Researcher: Which surface of the target does this nanobody cover? The target is a phytocyanin domain-containing protein from Oryzinae, possibly a single domain of it.

Target sequence: MGVMGWPNYKPFRAGDVLLFKYKAGQHNVVVMRDPVAYSLCRQFPPNATTYSSGDDRVTLAHGMTFFLCNVSDHCTNGMMMVVTAS

Starting nanobody: QVQLQESGGGLVQAGGSLRLSCAASGHTSSLYVVGWFRQAPGKEREFVGAIWWSDGSTSYADSVKDRFTISRDNAKNTVYLEMNNLKPEDTAVYYCAASENEIIVLRGGGYFDYWGQGTQVTVSS

Modelled complex:
């Protein structure tokens, strides 16, 4: 799961819905608002949400949202991203 | 440097079927996702479904799930939208769009890099 070619000229807005498509069982999507927990890859606050269906639709809130995959070593190998929505 | 051309639109009776085509040309090796969107008069453009170029997996809007199927022909750089059991509320201009990003934004489609001109689908009762 990676991000390539994000549209530079159309920034994200609150209410935008991201679709994460992958084979279920190979990845997940952990969504959080905490930059420290995100940087650690393995300790998540109670309000982090985990999606694992392989067809995950995540609505962006205002501000920064942090995404990672916590399967195996995927997060420490770089399967993570941050988006900012206004 | 990618051009998209839709074809196959037209008038069809409710309950009928129609297949749309999206022919891609240019630097198509940069594409990760091809999606279909539609826009009825006075409404926002809405997501219909998409196909991921690398593995052929698909995802659909709930309103068309089980009625519409997206497929592709890699040899011809063409993506198809097969629409079955059509309803009057499916009436819209249908657009294909392509993204150089694997993660897509469903609302409005504003982050797709390339767009076709659209093809009209009209479903009569």
């Amino acid at each position: 799961m990676g991000v390539m070619g994000w549209p530079n000229y159309k920034p994200f807005r609150a209410g935008d819905v991201l679709l994460f498509k992958y084979k279920a069982g190979q990845h997940n999507v952990v969504v959080m608002r905490d930059p420290v927990a995100y940087s650690l890859c393995r300790q998540f606050p109670p309000n982090a949400t985990t999606y694992s269906s392989g067809d995950d639709r995540v609505t962006l809130a205002h501000g920064m949202t942090f995404f990672l995959c916590n399967v195996s070593d995927h997060c420490t190998n770089g399967m993570m991203m941050v988006v900012t929505a206004s | 440097q990618v051009q998209l051309q839709e074809s196959g639109g037209g008038l069809v009776q409710a309950g009928g079927s129609l297949r749309l085509s999206c022919a891609a040309s240019g630097h198509t090796s940069s594409l990760y996702v091809v999606g279909w969107f539609r826009q009825a008069p006075g409404k926002e453009r809405e997501f219909v479904g998409a196909i991921w170029w690398s593995d052929g997996s698909t995802s659909y809007a709930d309103s068309v799930k089980d009625r519409f199927t997206i497929s592709r022909d890699n040899a011809k750089n063409t993506v198809y939208l097969e629409m079955n059991n059509l309803k009057p509320e499916d009436t819209a201009v249908y657009y294909c769009a392509a993204s150089e990003n694997e993660i897509i934004v469903l609302r409005g489609g504003g982050y797709f890099d390339y767009w076709g001109q659209g093809t009209q689908v009209t479903v009569s009762s």

Modeller: It covers the edge of a strand, target Val17 to Lys21, along with nearby Asp55 and Arg57 and the N-terminal loops around Trp6 and Phe12. The binder's CDR3 pairs with that strand, while CDR2 sits toward Lys21 and Arg57. Numbering is sequential along each chain, with no antibody scheme. Every structure and outcome here is a computed prediction, unconfirmed by experiment.

Researcher: The first step makes two mutations in the binder's CDR3, p.Leu106Val and p.Tyr111Lys. What happens?

Modeller: Predicted binding is improved, and this becomes the baseline. Val106 keeps the backbone hydrogen bond to target Val17 and contact with Leu19, but no longer reaches Arg57. Lys111 still lies against target Lys10 and Phe12 and bonds to the Pro11 backbone. Binder Arg107 gains contact with Val17. Neither mutation can be credited separately.

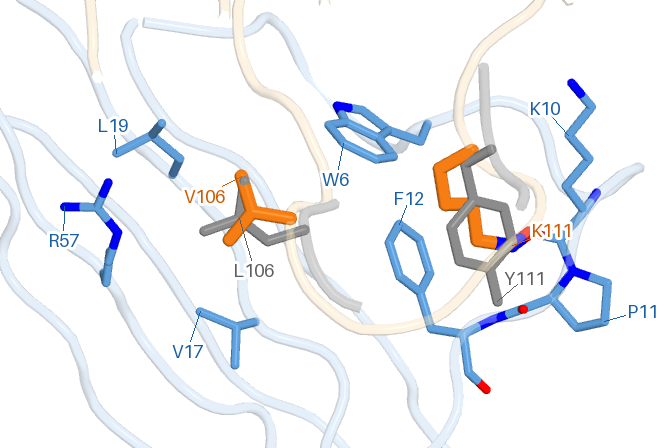
Mutations p.Leu106Val and p.Tyr111Lys near target Lys10, Phe12, Val17 and Leu19, with old side chains gray, new ones orange and target residues blue. The close-ups each come from a single predicted structure, whose polar contacts are dashed; the text counts only contacts that most of the models share.

Researcher: What about p.Tyr32Lys in CDR1 with p.Gly109Arg in CDR3?

Modeller: The pair is predicted to be harmless but no help, so the baseline stays. Position 32 has no lasting target contact either way. Arg109 comes near target Arg13, and the like charges appear to be tolerated.

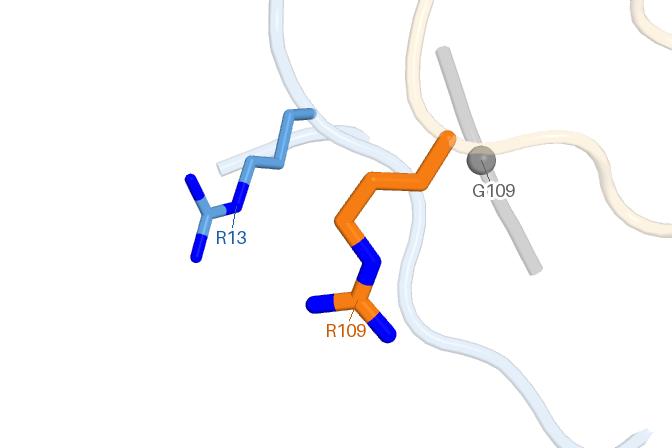
Mutation p.Gly109Arg with target Arg13.

Researcher: And p.Ser59Met in CDR2 with p.Arg107Leu?

Modeller: That is computed to be strongly unfavorable, with no reliable placement of the binder. In the baseline, Ser59 hydrogen-bonds to target Asp55 and Arg57, which methionine's side chain is poorly equipped to do. Arg107 lies along target Val17 and bonds to its backbone. Either loss could be responsible.

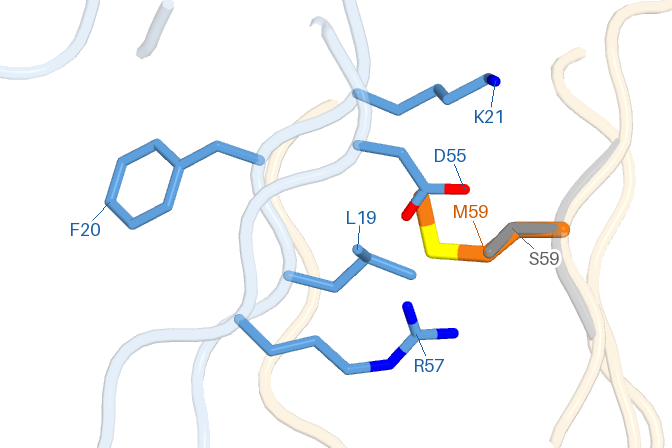
Mutation p.Ser59Met laid onto the baseline pose, near target Lys21, Asp55 and Arg57.

Researcher: Suppose the baseline takes p.Asn101Ala and p.Lys111Tyr.

Modeller: Predicted binding is reduced. Ala101 touches target Trp6, as asparagine does. Tyr111 keeps the bond to the Pro11 backbone and adds one to target Asp16, but gives up Lys10 and Phe12. That exchange may be a poor one, though the alanine could also contribute.

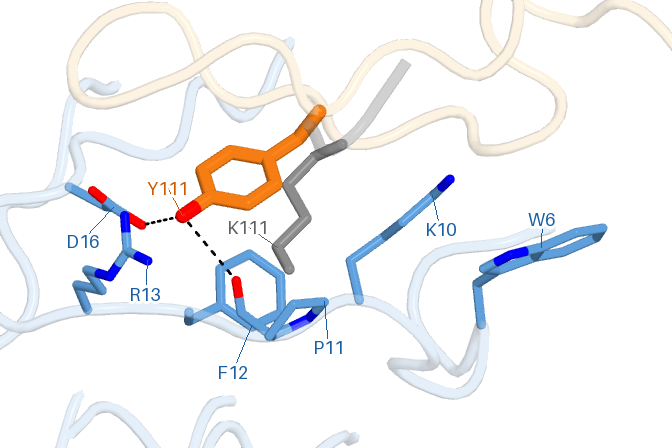
Mutation p.Lys111Tyr near target Lys10, Pro11, Phe12 and Asp16.

Researcher: How do p.Val106Arg and p.Gly108Gln fare?

Modeller: They are predicted to be very harmful, and the complex becomes uncertain. Val106 rests on target Val17 and Leu19, so arginine would bring a charge to a hydrophobic patch, close to target Arg57. Gly108 only grazes target Asp16, but its flexibility may matter to the loop.

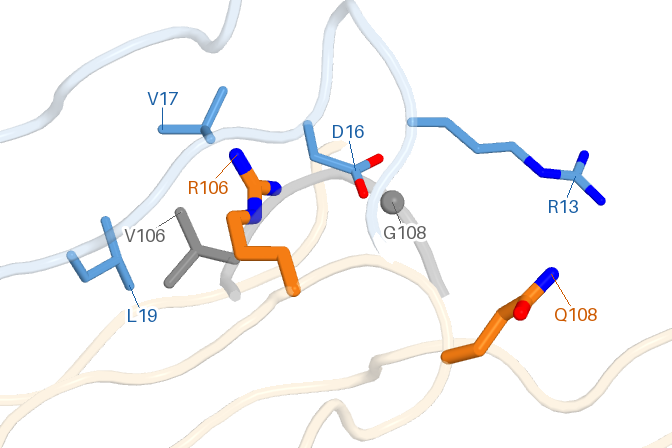
Mutations p.Val106Arg and p.Gly108Gln near target Asp16, Val17 and Leu19.

Researcher: Next is p.Ile104Ala with p.Arg107His.

Modeller: Predicted binding is sharply reduced, and no dependable pose emerges. Both residues pair with the target strand, Ile104 at Leu19 and Arg107 at Val17. Alanine and histidine can still make backbone bonds, so I suspect the side chains help hold that pairing in place.

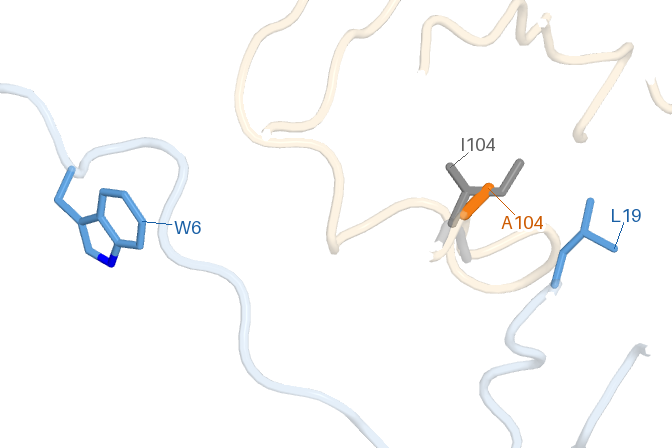
Mutation p.Ile104Ala near target Trp6 and Leu19.

Researcher: What do p.Ile103Leu and p.Phe112Ile do?

Modeller: Together they are computed to be highly unfavorable. Leu103 keeps target Phe20 and Met81 but loses Trp6. Ile112 lacks the backbone bond that Phe112 makes to target Lys10. Binder Gly109 and Gly110 gain bonds to target Asp16, which do not make up the difference. Shape seems to matter here, beyond being hydrophobic.

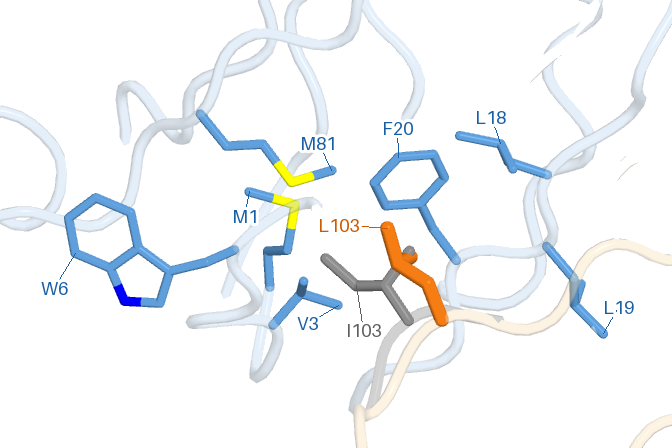
Mutation p.Ile103Leu among target Trp6, Phe20 and Met81.

Researcher: What if p.Ile104Ala is paired with p.Lys111Gln?

Modeller: This too is predicted to be very harmful, leaving the binder without a trustworthy position. Alanine would cover less of target Leu19, and glutamine alters the contact with the Lys10 to Phe12 loop. Sharing Ala104 with the earlier pair casts suspicion on it, without isolating it.

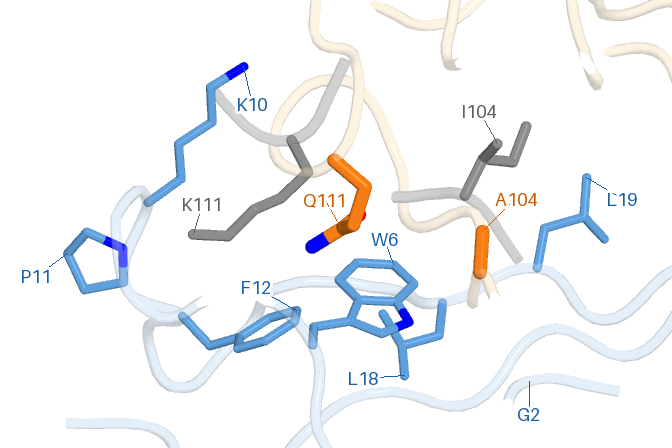
Mutations p.Ile104Ala and p.Lys111Gln laid onto the baseline pose, near target Lys10, Phe12 and Leu19.

Researcher: Then p.Val105Trp with p.Gly110Val?

Modeller: Predicted binding is greatly reduced, with no settled arrangement. Val105 fits among target Phe12, Asp16 and Leu18, where tryptophan may be too large. Gly110 merely brushes target Lys10, but a branched residue there could restrict the loop's backbone.

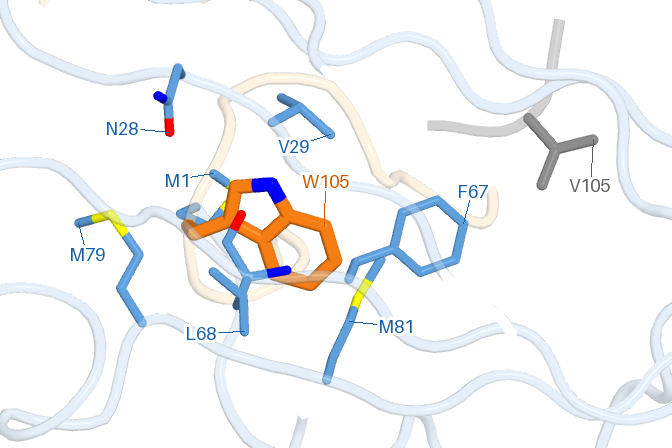
Mutation p.Val105Trp laid onto the baseline pose, with target Met1, Phe67, Met79 and Met81.

Researcher: How about p.Ser59Lys and p.Asn101Ser?

Modeller: The step is computed to be strongly unfavorable, and the binder docks differently. Lys59 meets target Lys21, Tyr22 and Gly54 instead of bonding to Asp55 and Arg57. Ser101 leaves target Trp6 and just skims Met79. As with methionine, a long side chain at 59 may not fit the site that serine occupies.

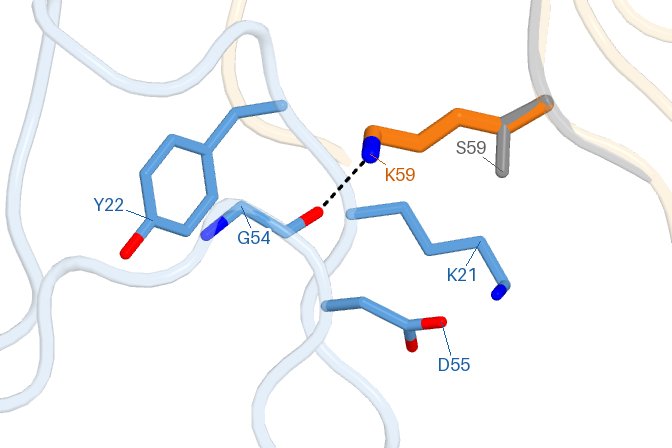
Mutation p.Ser59Lys, with the old binder laid onto the new pose, near target Lys21, Tyr22, Gly54 and Asp55.

Researcher: Take p.Ser99Thr in CDR3 with p.Lys111Tyr.

Modeller: That is predicted to be harmful. Neither residue at 99 holds a target contact. Tyr111 touches target Lys10, Pro11 and Phe12 and hydrogen-bonds to Pro11 and Asp16, so the contacts do not explain the decline. They also show that losing Lys10 and Phe12 is no general explanation for tyrosine's results.

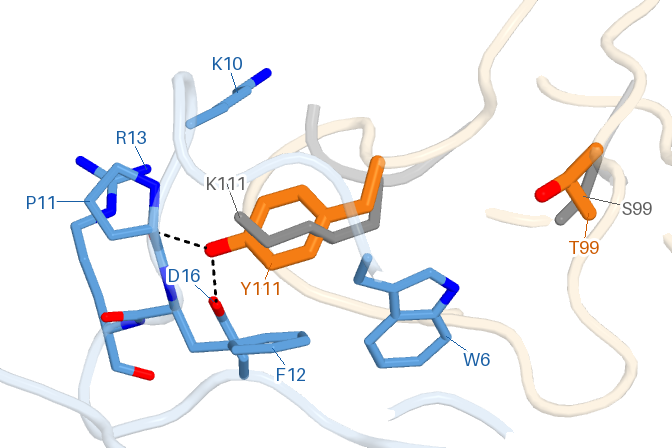
Mutations p.Ser99Thr and p.Lys111Tyr near target Lys10, Pro11, Phe12 and Asp16.

Researcher: And p.Lys111Tyr with p.Asp113Trp, also in CDR3?

Modeller: This pair is computed to be favorable, and both mutations enter the baseline. Tyr111 touches only target Lys10, and Trp113 has no stable contact where aspartate grazed Tyr9 and Lys10. Between them, binder Phe112 now nestles against target Trp6, Lys10 and Phe12, while binder Val105 lets go of Phe12 and Asp16. Since tyrosine with other partners does worse, Trp113 may help by repositioning the loop, though it never appears without Tyr111.

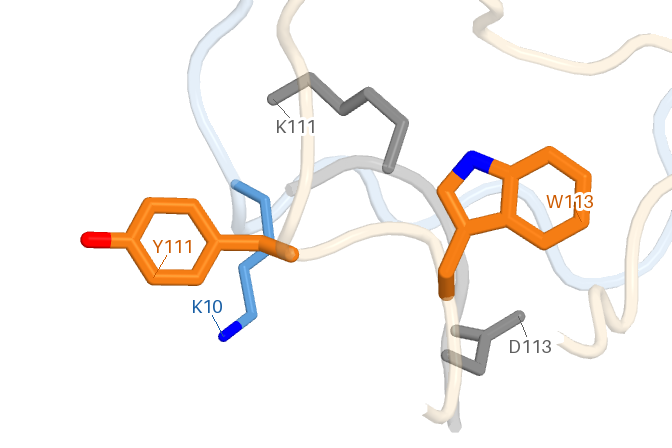
Mutations p.Lys111Tyr and p.Asp113Trp, with the old binder laid onto the new pose, near target Lys10.

Researcher: On that baseline, what about p.Val106Ile and p.Gly109Arg?

Modeller: The combination is predicted to be helpful and is carried forward. Ile106 keeps the backbone bond and the contacts with target Val17 and Leu19, and its extra carbon brings Arg57 within reach. Arg109 now lies against target Arg13, an arrangement arginines can adopt despite their charge. The starting leucine also reaches Arg57, so that contact alone is an incomplete explanation, and either mutation may contribute.

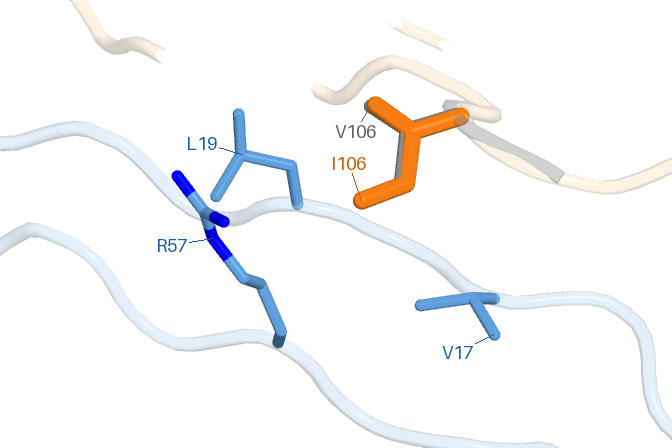
Mutation p.Val106Ile beside target Val17, Leu19 and Arg57.

Researcher: What follows from p.Tyr111Trp and p.Phe112Met?

Modeller: Predicted binding is much reduced. In this baseline Tyr111 bonds to the backbone of target Pro11, and Trp111 loses that bond while touching Lys10 and Phe12. Met112 retains only Trp6 of the phenylalanine's partners. Binder Val105 regains target Phe12, but the ring at 112 probably fills this space better.

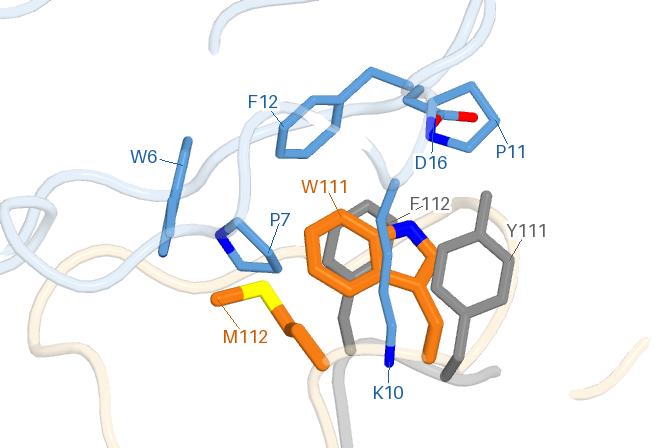
Mutations p.Tyr111Trp and p.Phe112Met near target Trp6, Lys10, Pro11 and Phe12.

Researcher: And replacing two arginines, with p.Arg107Gly and p.Arg109Trp?

Modeller: That is predicted to be severely harmful, and the binder adopts another pose. Gly107 loses the backbone bond to target Val17 and makes only glancing contacts. Trp109 sits against target Lys10 instead of Arg13. Glycine may be too flexible to sustain the strand pairing, though tryptophan's share is unknown.

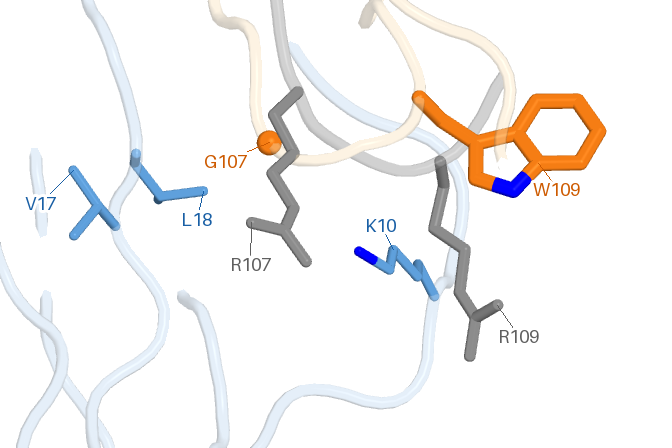
Mutations p.Arg107Gly and p.Arg109Trp, with the old binder laid onto the new pose, near target Lys10, Val17 and Leu18.

Researcher: How do p.Asn101Phe and p.Ile104Tyr compare with the baseline?

Modeller: They are computed to be very unfavorable, and no credible complex forms. Asn101 adjoins target Trp6, and Ile104 covers Leu19. The rings may crowd those sites. Taken with alanine, this hints that 104 needs isoleucine's intermediate size and branching.

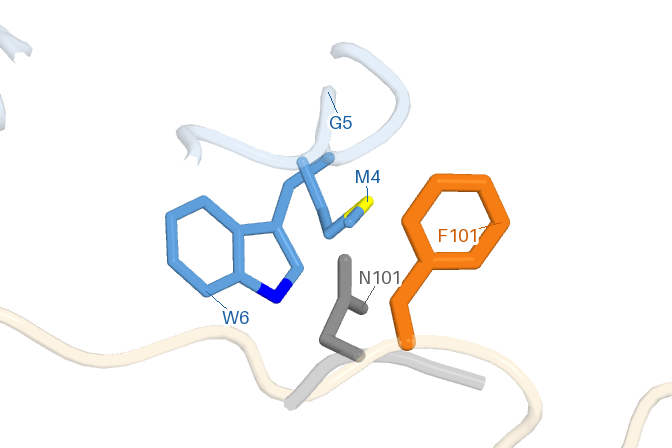
Mutation p.Asn101Phe laid onto the baseline pose, near target Met4, Gly5 and Trp6.

Researcher: What about p.Ile103Val and p.Ile106Met?

Modeller: Predicted binding is heavily reduced, and the pose shifts. Val103 trades target Met1 for Trp6 while keeping Phe20 and Met81, and Met106 keeps isoleucine's partners. Elsewhere, binder Asn101 and Phe112 lose target Trp6, and Tyr111 loses Lys10, although Val105 and Tyr111 gain Phe12. Small changes along the strand seem to unseat the rest of the loop.

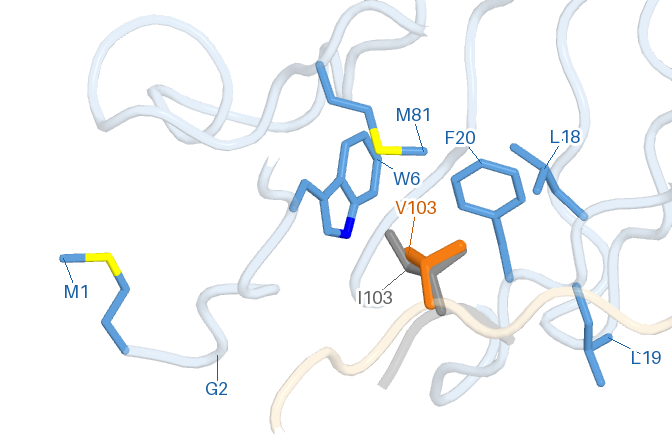
Mutation p.Ile103Val among target Met1, Trp6, Phe20 and Met81.

Researcher: Consider p.Arg107Ile with p.Phe112Tyr.

Modeller: The pair is predicted to be very harmful, with the binder's position unresolved. Isoleucine removes the long, charged side chain beside target Val17. Tyrosine adds a hydroxyl to the ring lodged among target Trp6, Lys10 and Phe12, where it may lack room or a partner. The two effects cannot be separated.

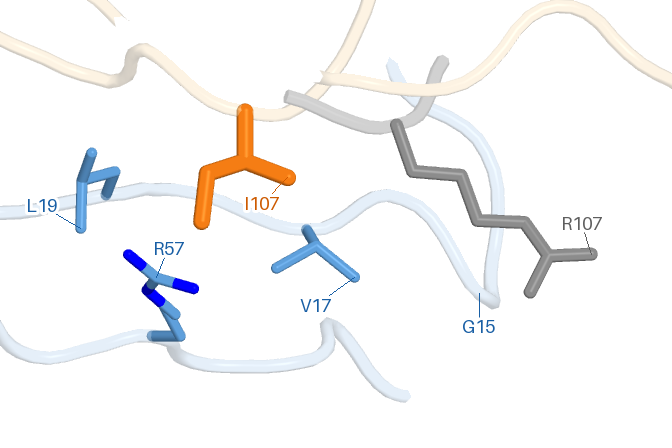
Mutation p.Arg107Ile laid onto the baseline pose, near target Val17, Leu19 and Arg57.

Researcher: And p.Ile104Phe with p.Tyr111Val?

Modeller: They are computed to be strongly unfavorable, again without a reliable pose. Phenylalanine may be too bulky over target Leu19, as suspected for tyrosine. Valine at 111 may be too short to span target Lys10 and Pro11.

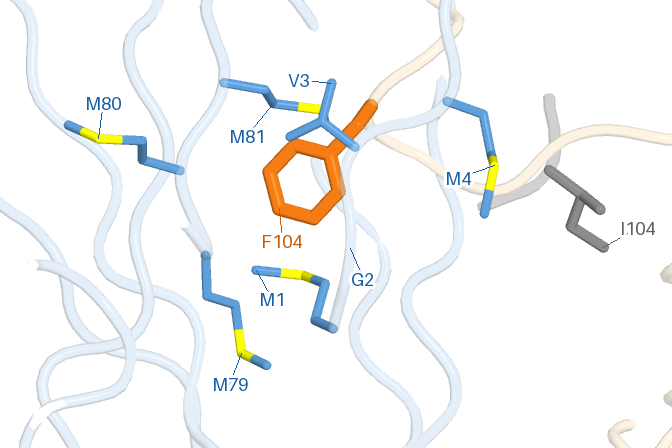
Mutation p.Ile104Phe laid onto the baseline pose, with target Met1, Met4, Met79 and Met81.

Researcher: Which design comes out best overall?

Modeller: The baseline from the step with p.Val106Ile and p.Gly109Arg. Relative to the start it carries p.Leu106Ile, p.Gly109Arg and p.Asp113Trp, with tyrosine restored at 111. Its predicted binding is greatly improved, and the modelled interface is confident.

Final nanobody: QVQLQESGGGLVQAGGSLRLSCAASGHTSSLYVVGWFRQAPGKEREFVGAIWWSDGSTSYADSVKDRFTISRDNAKNTVYLEMNNLKPEDTAVYYCAASENEIIVIRGRGYFWYWGQGTQVTVSS

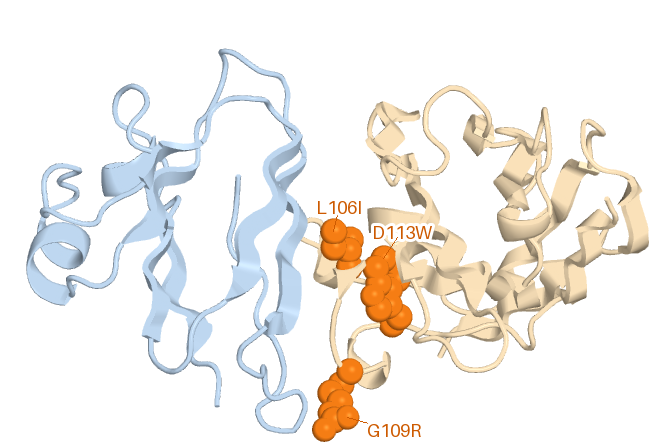
The whole final complex, with the target pale blue, the binder pale orange and side chains that differ from the start as orange spheres.

Researcher: So what does this target want from a binder?

Modeller: The predictions favor a CDR3 that pairs with the target strand, through backbone bonds from binder 104 to Leu19 and from 106 and 107 to Val17. They favor branched hydrophobic side chains along it: Ile103 against target Phe20 and Met81, Ile104 over Leu19, Val105 on Leu18, and isoleucine or valine at 106, followed by Arg107. At one end, the small, polar binder Ser59 bonds to target Asp55 and Arg57, with Trp52 covering Leu19 and Lys21. At the other, binder Phe112 sits among target Trp6, Lys10 and Phe12, in designs carrying Tyr111 and Trp113. Arginine is acceptable at 109 despite target Arg13.

The predictions argue against shrinking 104, putting rings at 104 or 105, charging 106, lengthening 59, or replacing Ile103, Arg107 or Phe112. Since every step pairs two mutations, those cautions about single positions remain inferences.